# A minibinder on the edge of a universal stress protein

The starting design was a 64-residue minibinder modelled against a universal stress protein from a Spirochaetota bacterium. Every structure and binding outcome described here was computed, not measured.

Target sequence: MSNTVLVAIDFSEFSQKILDSGIKIAKGLKGKVDLIHVEEDVYRIRRSHEITPMDEEFFPVIQRFHEARLTQCQKELEKLYKKIPSALRGKKIIVEGHPTEEIAKYIDANKVTVLVIGSHGSSNLPISRLGSTTEKLARKASCSVFIIK

Starting binder: GYKKEEKTLSYKGFTVDATVYIDKETGNPLYVFELEDNDILIKLKPKTMDPEEAIKLLYKVLKN

Modelled complex:
């Protein structure tokens, strides 16, 4: 297999710019573009401790929200995937879990050549988890990392 | 810790200054390119991309 360029997508307003950069890099490397989105489990975040009666009351609503969110993520990732030239088109991946861990695991398992990610989300909103993910991946990833502003 | 060095890479008149951080525990180098005009920060790990190939790639990408 030739070079693999992994583009991490968070569906921010910058996702298209990041993908465009990944496509250019893959062309230069004569490689392919894989897309990955890691959806954090909203459930896990709210259930860092024992379940209470209040939490049980909200469980069905959270599950429906989660299912709707995953469906929307699949739809949005497909839109971006189809913008990749067919000759450069690699894998399209949606996983649930911790973004840093899942992306690092994918990089190792697929021997990714380059990771392409954004520096931050929206300029007007604090997206501390995305910025933290970028910082951790730049340190943790076993491959080279291109950070696009 | 790390040890810090400065290097300049060039290809066809295109030059990029890199800061090289060498992990004192593992000896693994990390090249950091900060391209202010293009809003690109690169943390290059030579095991996955040779720095000389990286400068050629950047030339292609930044020149279209």
């Amino acid at each position: 297999m030739s070079n693999t360029v992994l583009v991490a997508i968070d569906f921010s307003e910058f996702s298209q710019k990041i993908l465009d950069s990944g496509i250019k890099i893959a062309k230069g490397l004569k490689g392919k573009v894989d897309l990955i989105h890691v959806e954090e489990d909203v459930y896990r975040i709210r259930r860092s401790h024992e379940i209470t009666p209040m939490d049980e009351e909200f469980f069905p609503v959270i599950q429906r929200f989660h299912e709707a969110r995953l469906t929307q993520c699949q739809k949005e990732l497909e839109k971006l995937y189809k913008k990749i030239p067919s000759a450069l088109r690699g894998k399209k991946i949606i996983v649930e879990g911790h973004p840093t861990e899942e992306i690092a695991k994918y990089i190792d398992a697929n021997k990714v050549t380059v990771l392409v990610i954004g520096s931050h989300g929206s300029s007007n909103l604090p997206i501390s988890r995305l910025g933290s993910t970028t910082e951790k991946l730049a340190r943790k990833a076993s491959c080279s990392v291109f950070i696009i502003k | 810790g790390y040890k810090k060095e400065e290097k300049t890479l060039s290809y066809k008149g295109f030059t990029v200054d890199a800061t090289v951080y060498i992990d004192k525990e593992t000896g693994n180098p990390l090249y950091v390119f900060e391209l202010e005009d293009n809003d690109i920060l690169i943390k290059l790990k030579p095991k996955t991309m040779d720095p000389e190939e990286a400068i050629k790639l950047l030339y292609k990408v930044l020149k279209n």

The binder's fourth strand lay alongside the target's last strand, with D39, L41 and K43 making backbone hydrogen bonds to target K149, I147 and V145. In the following loop, K45 and T48 met target A141, C143 and S144, while M49 rested on target L29 and F146. The binder's helix brought L57 and V61 against the target helix bearing K24, I25, G28 and L29.

Each design was compared with the parent sequence, meaning the best one up to that point.

## K43F and M49F

Where K43F and M49F were made together, predicted affinity climbed. F43 kept the backbone pairing and the contact with target A138, and added I147. F49 extended from target L29 and F146 to V114 and S144. Both rings plausibly covered more nonpolar surface than the flexible chains they replaced, though their shares could not be separated here. Both swaps were carried forward.

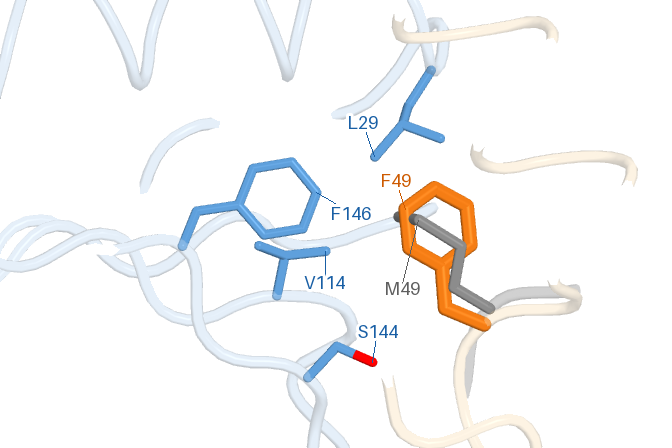
M49F beside target L29, V114, S144 and F146, with the old side chain gray, the new one orange and target residues blue. These views use one predicted model apiece and draw its polar contacts as dashes; the text follows the consensus of the predictions, so the two can differ.

## F43M

If I had to sum up the prediction for F43M in a word, it would be worse. Methionine still touched target A138 but lost I147, suggesting that a broad ring bridged the two better than a slender chain. F43 stayed.

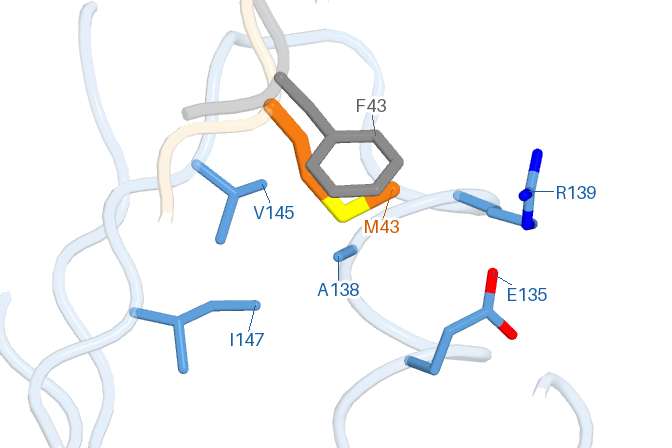
F43M with target A138, R139, V145 and I147.

## F49Y

With F49Y, modelled affinity fell. Tyrosine retained target L29, V114 and S144 but lost F146. Its hydroxyl may have been awkward to accommodate in this largely nonpolar patch, and the swap was dropped.

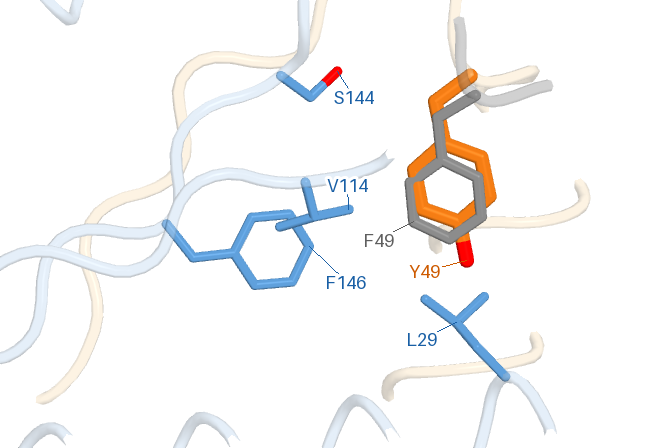
F49Y with target L29, V114, S144 and F146.

## F43S and K45S

The predicted effect of F43S with K45S was strongly unfavorable. S43 gained a hydrogen bond to the backbone of target A138 but gave up I147. S45 bonded to the target backbone at S142, in place of lysine's bonds to A138 and A141, and the binder shifted. Small polar groups apparently could not replace the ring's coverage and the lysine's reach, and neither was kept.

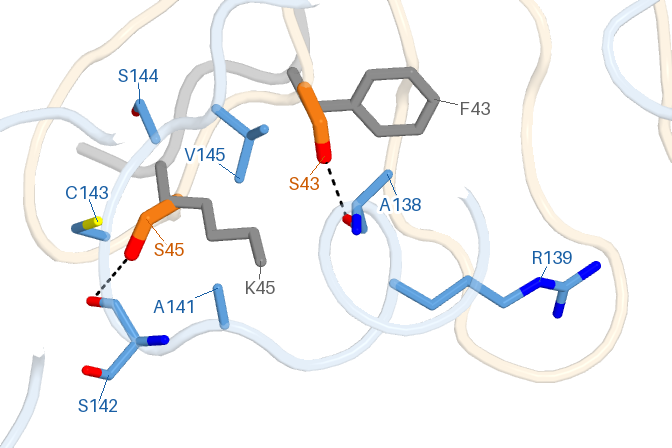
F43S and K45S with target A138, A141, S142, C143 and S144.

## L57F

Set against the parent sequence, the L57F design was predicted to bind better. Leucine had been touching target G28 and L29, and phenylalanine reached I25 as well. Glycine leaves an open patch on a helix surface, which the larger ring probably filled. Elsewhere, binder L58 met target F146 and K45 bonded to the backbone of target R139. F57 joined the parent sequence.

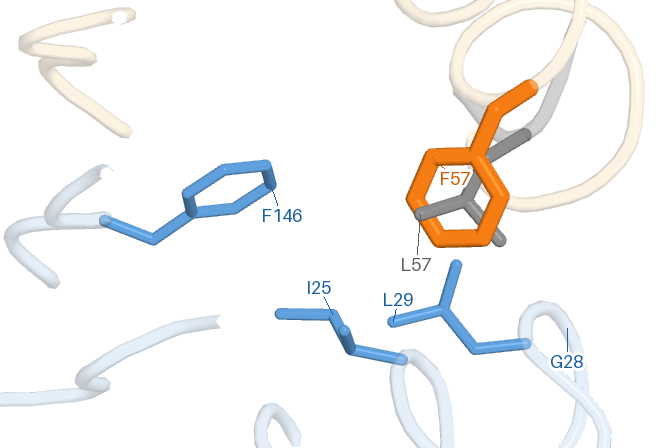
L57F with target I25, G28, L29 and F146.

## F49M

According to the structural model, F49M greatly decreased binding. The ring had rested on target L29 and V114, whereas methionine found no lasting contact. The salt bridge from binder E34 to target K149 also disappeared. In this setting the flexible chain seemed unable to settle, so F49 stayed.

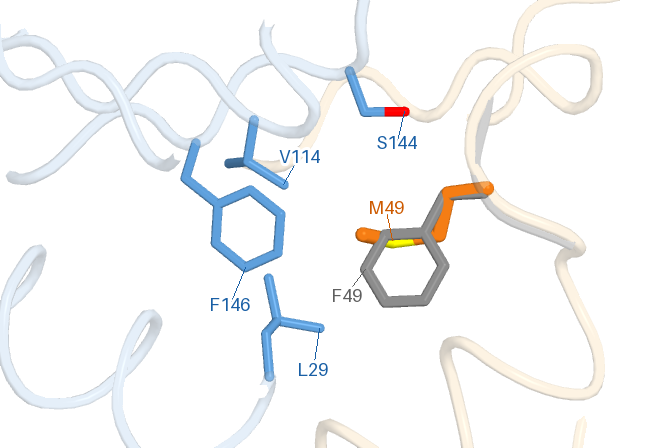
F49M with target L29, V114, S144 and F146.

## F43Y and D50P

With F43Y and D50P in place, computed affinity climbed. Y43 added target R139 to the contacts with A138 and I147, and binder K45 gained a bond to the backbone of target C143. Position 50 made no persistent contact before or after, although proline might have stiffened the loop. Either swap could have been responsible, and both were carried forward.

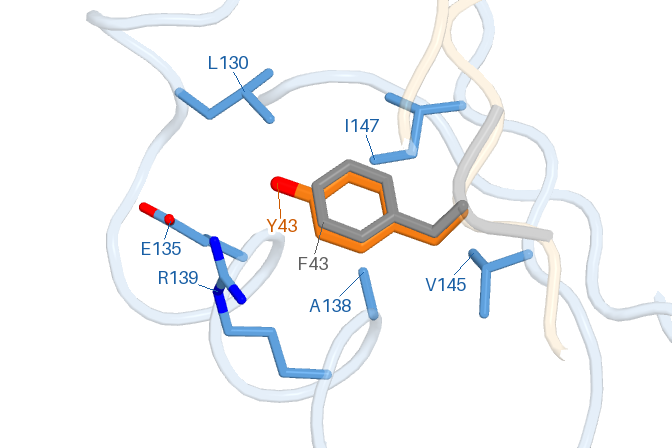
F43Y with target E135, A138, R139 and I147.

## K45D and L62Q

The forecast for K45D with L62Q was, in short, much worse. The model no longer placed the binder with any confidence. K45 had bonded to the backbone of target A138, R139, A141 and C143, where a helix ends, and L62 had leaned on target K24. The exposed carbonyls at a helix end welcome a positive charge and would likely repel aspartate, though L62Q may have contributed. Both were discarded.

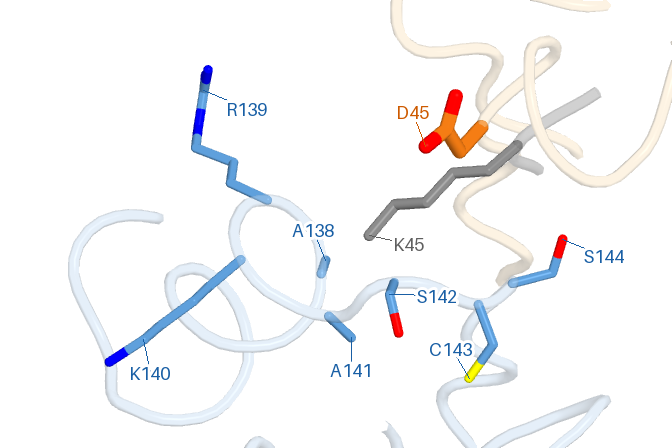
K45D with target A138, R139, A141 and C143.

## T48S

With T48S, predicted affinity stayed about where it was. Threonine had only grazed the target here, while serine touched C143 and hydrogen-bonded to S144. Such bonds may merely replace ones to water, and T48 was retained.

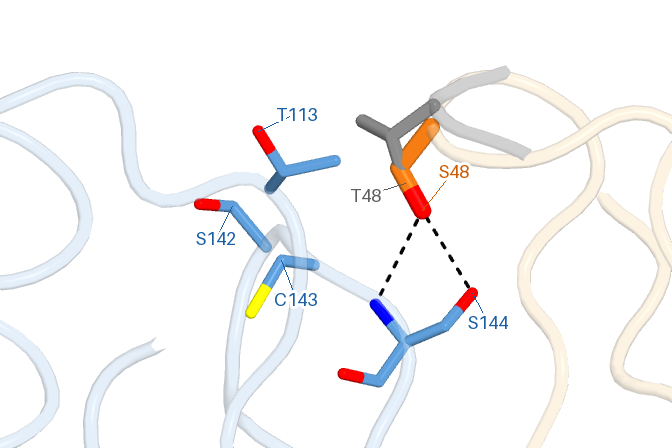
T48S with target T113, S142, C143 and S144.

## D39G, V61T and L62Y

The modelled effect of D39G, V61T and L62Y together was favorable. G39 kept the backbone bond to target K149, and T61 and Y62 lay against target K24 as their predecessors had. These unchanged contacts did not explain the gain or single out a swap. All three entered the parent sequence.

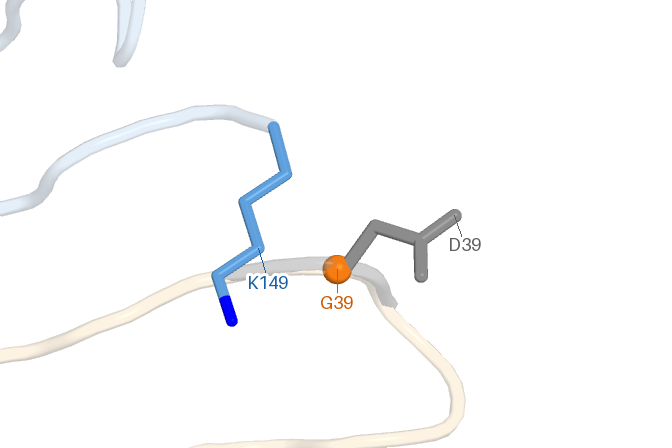
D39G with target K149.

## Y43F

Compared with the parent sequence, the Y43F design was judged about equivalent in predicted binding. The ring lost target R139 but held A138 and I147. The hydroxyl therefore seemed dispensable, hinting that D50P had mattered in the earlier pair. Y43 stayed.

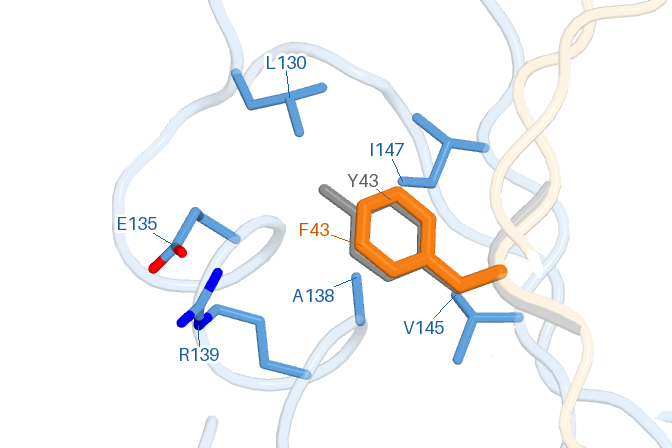
Y43F with target E135, A138, R139 and I147.

## Y2L and I40V

In the model, Y2L with I40V left binding essentially unaffected. L2 brushed target R139, where tyrosine had made no regular contact. V40 covered target F146 and I148 as isoleucine had, so a smaller branched side chain appeared sufficient. Neither swap was adopted.

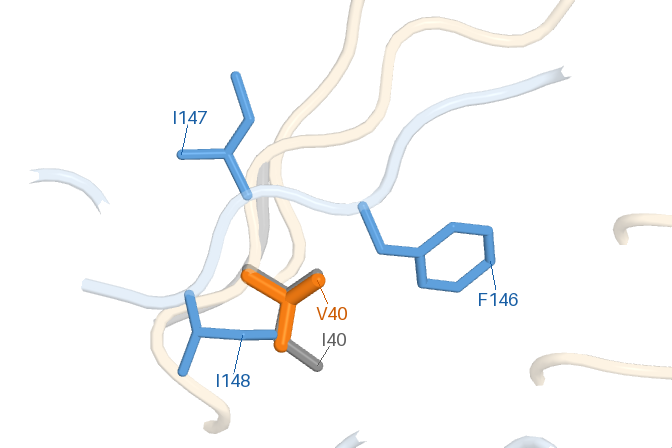
I40V with target F146, I147 and I148.

## Y43H and L44N

Where Y43H and L44N were combined, expected affinity dropped sharply. Histidine kept target A138 but lost R139 and I147. N44 hydrogen-bonded to target S144, which leucine had only skimmed, yet binder I40 lost target F146 and the E34 salt bridge broke. The smaller, more polar ring may have fitted poorly, or losing leucine may have unsettled the strand. The pair was dropped.

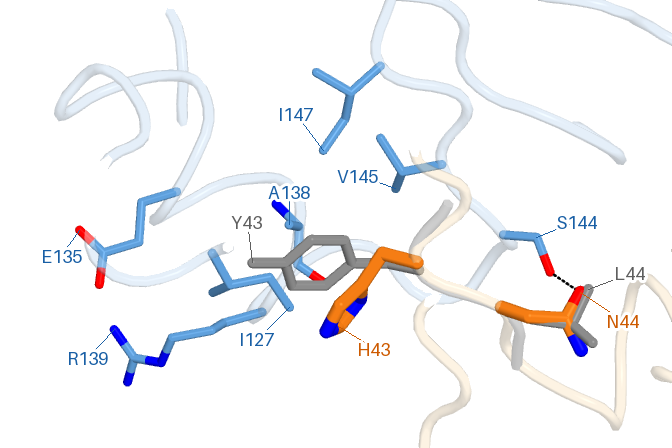
Y43H and L44N with target A138, R139, S144 and I147.

## Y21F and L44E

My summary of the prediction for Y21F with L44E would be far worse. F21 lost a faint contact with target R139, and E44, like leucine, hardly met target S144. Binder K45 lost its bond to target R139, but these small changes explained little. Leucine at 44 may have supported the binder's own fold, though it was never changed alone. Neither swap was kept.

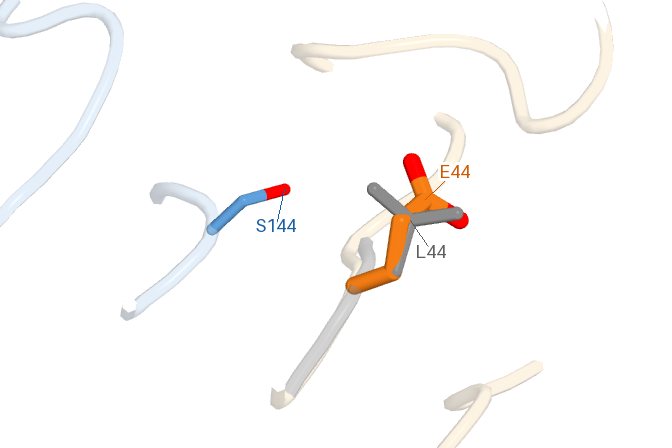
L44E with target S144.

## L30T and F49M

With L30T and F49M, computed affinity held roughly level. T30 gave up a marginal contact with target R139. This time methionine did settle, keeping target V114 and S144 and exchanging L29 for F146, while binder T48 engaged target T113. The cost of methionine thus seemed to depend on the surrounding sequence. The parent sequence stood.

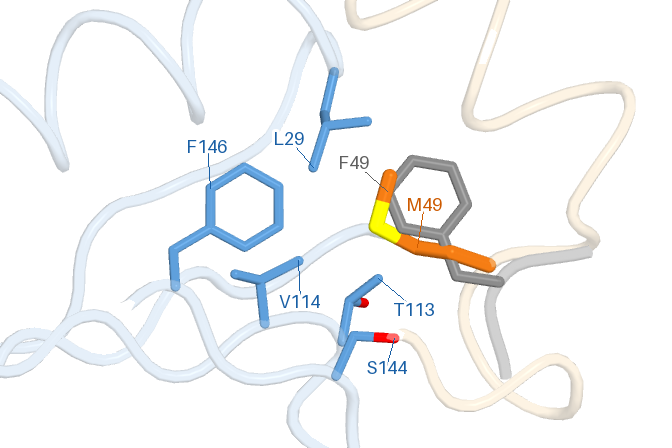
F49M with target L29, T113, V114, S144 and F146.

## L30I and K45G

For L30I with K45G, the predicted effect was strongly unfavorable. I30 lost the slight touch on target R139. Glycine preserved the backbone bond to target S144 but none of lysine's bonds around the helix end, and binder Y43 came away from target R139. Since threonine at 30 had been tolerated, losing lysine was the likelier cause. Both swaps were rejected.

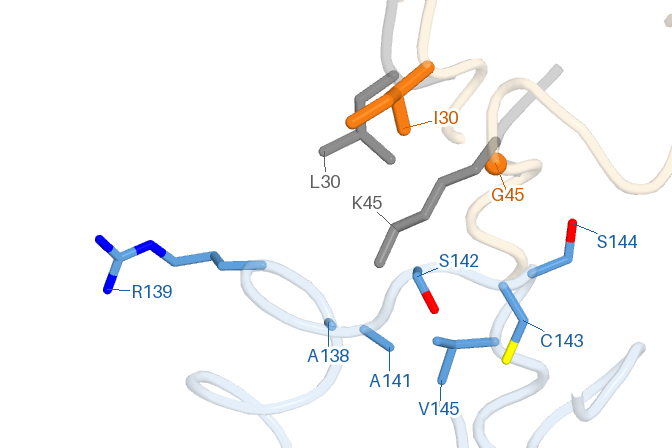
K45G and L30I with target A138, R139, A141, C143 and S144.

## T48Y

The T48Y design was predicted to bind about as well as the parent sequence. Threonine had rested on target C143, whereas tyrosine only grazed S142. As with serine, the position seemed to matter little, and T48 remained.

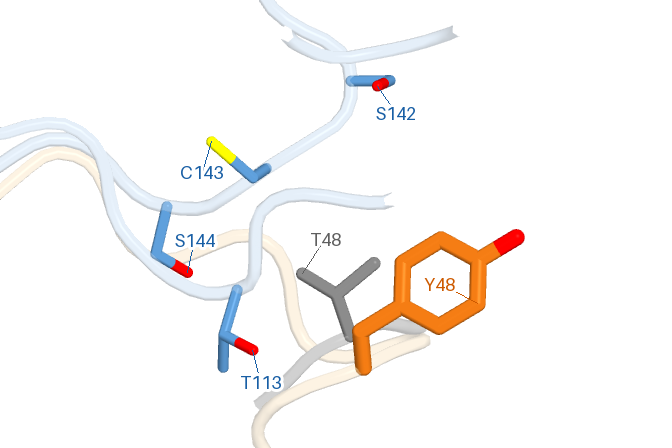
T48Y with target T113, S142, C143 and S144.

## L30Q and I42L

According to the model, L30Q with I42L made no real difference to binding. Q30 turned a glancing contact into a hydrogen bond with the backbone of target R139, while binder K45 lost its own bond there, perhaps an even trade. L42 lay on target F146 just as isoleucine had. Neither was carried forward.

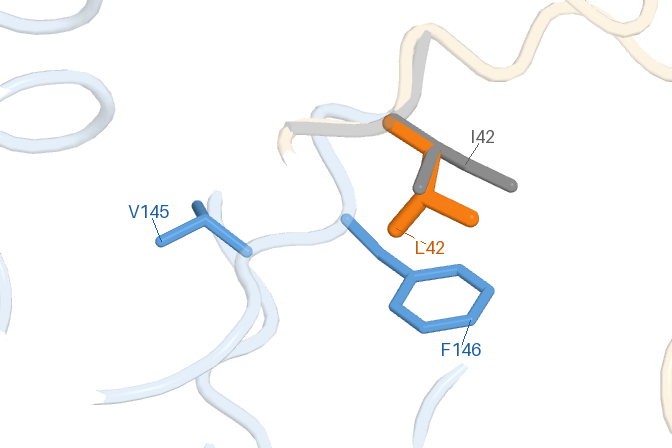
I42L with target V145 and F146.

## G39D, Y43F and Y62F

Where G39D, Y43F and Y62F were made, predicted affinity was preserved. D39 kept the backbone bond to target K149, F43 again lost target R139, and F62 added target I25 to K24. Glycine at 39 and the two hydroxyls looked unnecessary, suggesting that T61 or the ring at 62 lay behind the earlier three-swap gain. The parent sequence was unchanged.

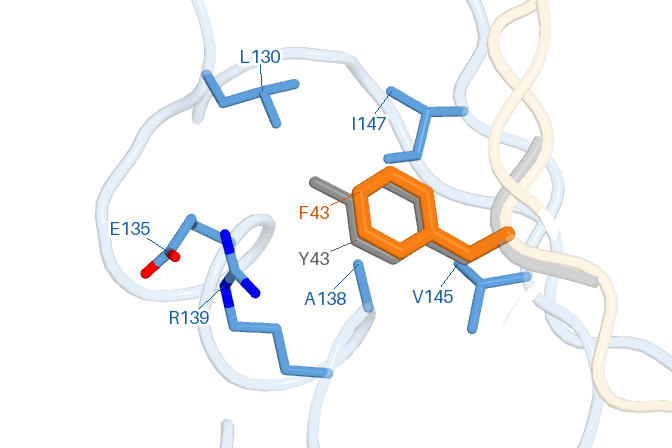
Y43F with target E135, A138, R139 and I147.

## The final design

The best design carried D39G, K43Y, M49F, D50P, L57F, V61T and L62Y. It was predicted to bind far better than the start, with a confidently modelled interface.

Final binder: GYKKEEKTLSYKGFTVDATVYIDKETGNPLYVFELEDNGILIYLKPKTFPPEEAIKFLYKTYKN

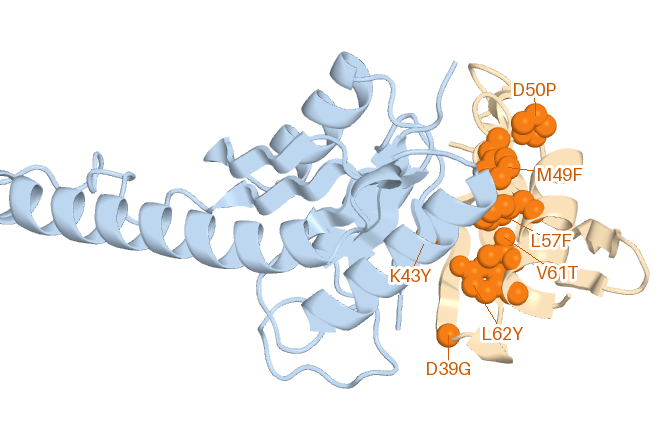
The final complex, with the target pale blue, the binder pale orange and side chains that differ from the start as orange spheres.

## What this target wants from a binder

The predictions favored a binder strand paired with the target's last strand through positions 39, 41 and 43, with nonpolar side chains at 40 to 42 covering target F146, I147 and I148. Around it they favored phenylalanine or tyrosine at 43 across target A138 and I147, phenylalanine at 49 against target L29 and V114, and phenylalanine at 57 over target I25, G28 and L29. Lysine at 45, reaching the backbone at the target's helix end, also looked central, although it was only ever replaced alongside another swap.

The best models also had proline at 50, and threonine at 61 with a ring at 62 beside target K24, but their separate contributions were unresolved. Positions 30, 39 and 48 appeared tolerant.

The predictions argued against methionine or small polar residues at 43, tyrosine at 49, and short or acidic residues at 45. Methionine at 49 was unreliable, and both designs with a polar residue at 44 fared badly. An added hydrogen bond was no guarantee of better predicted binding.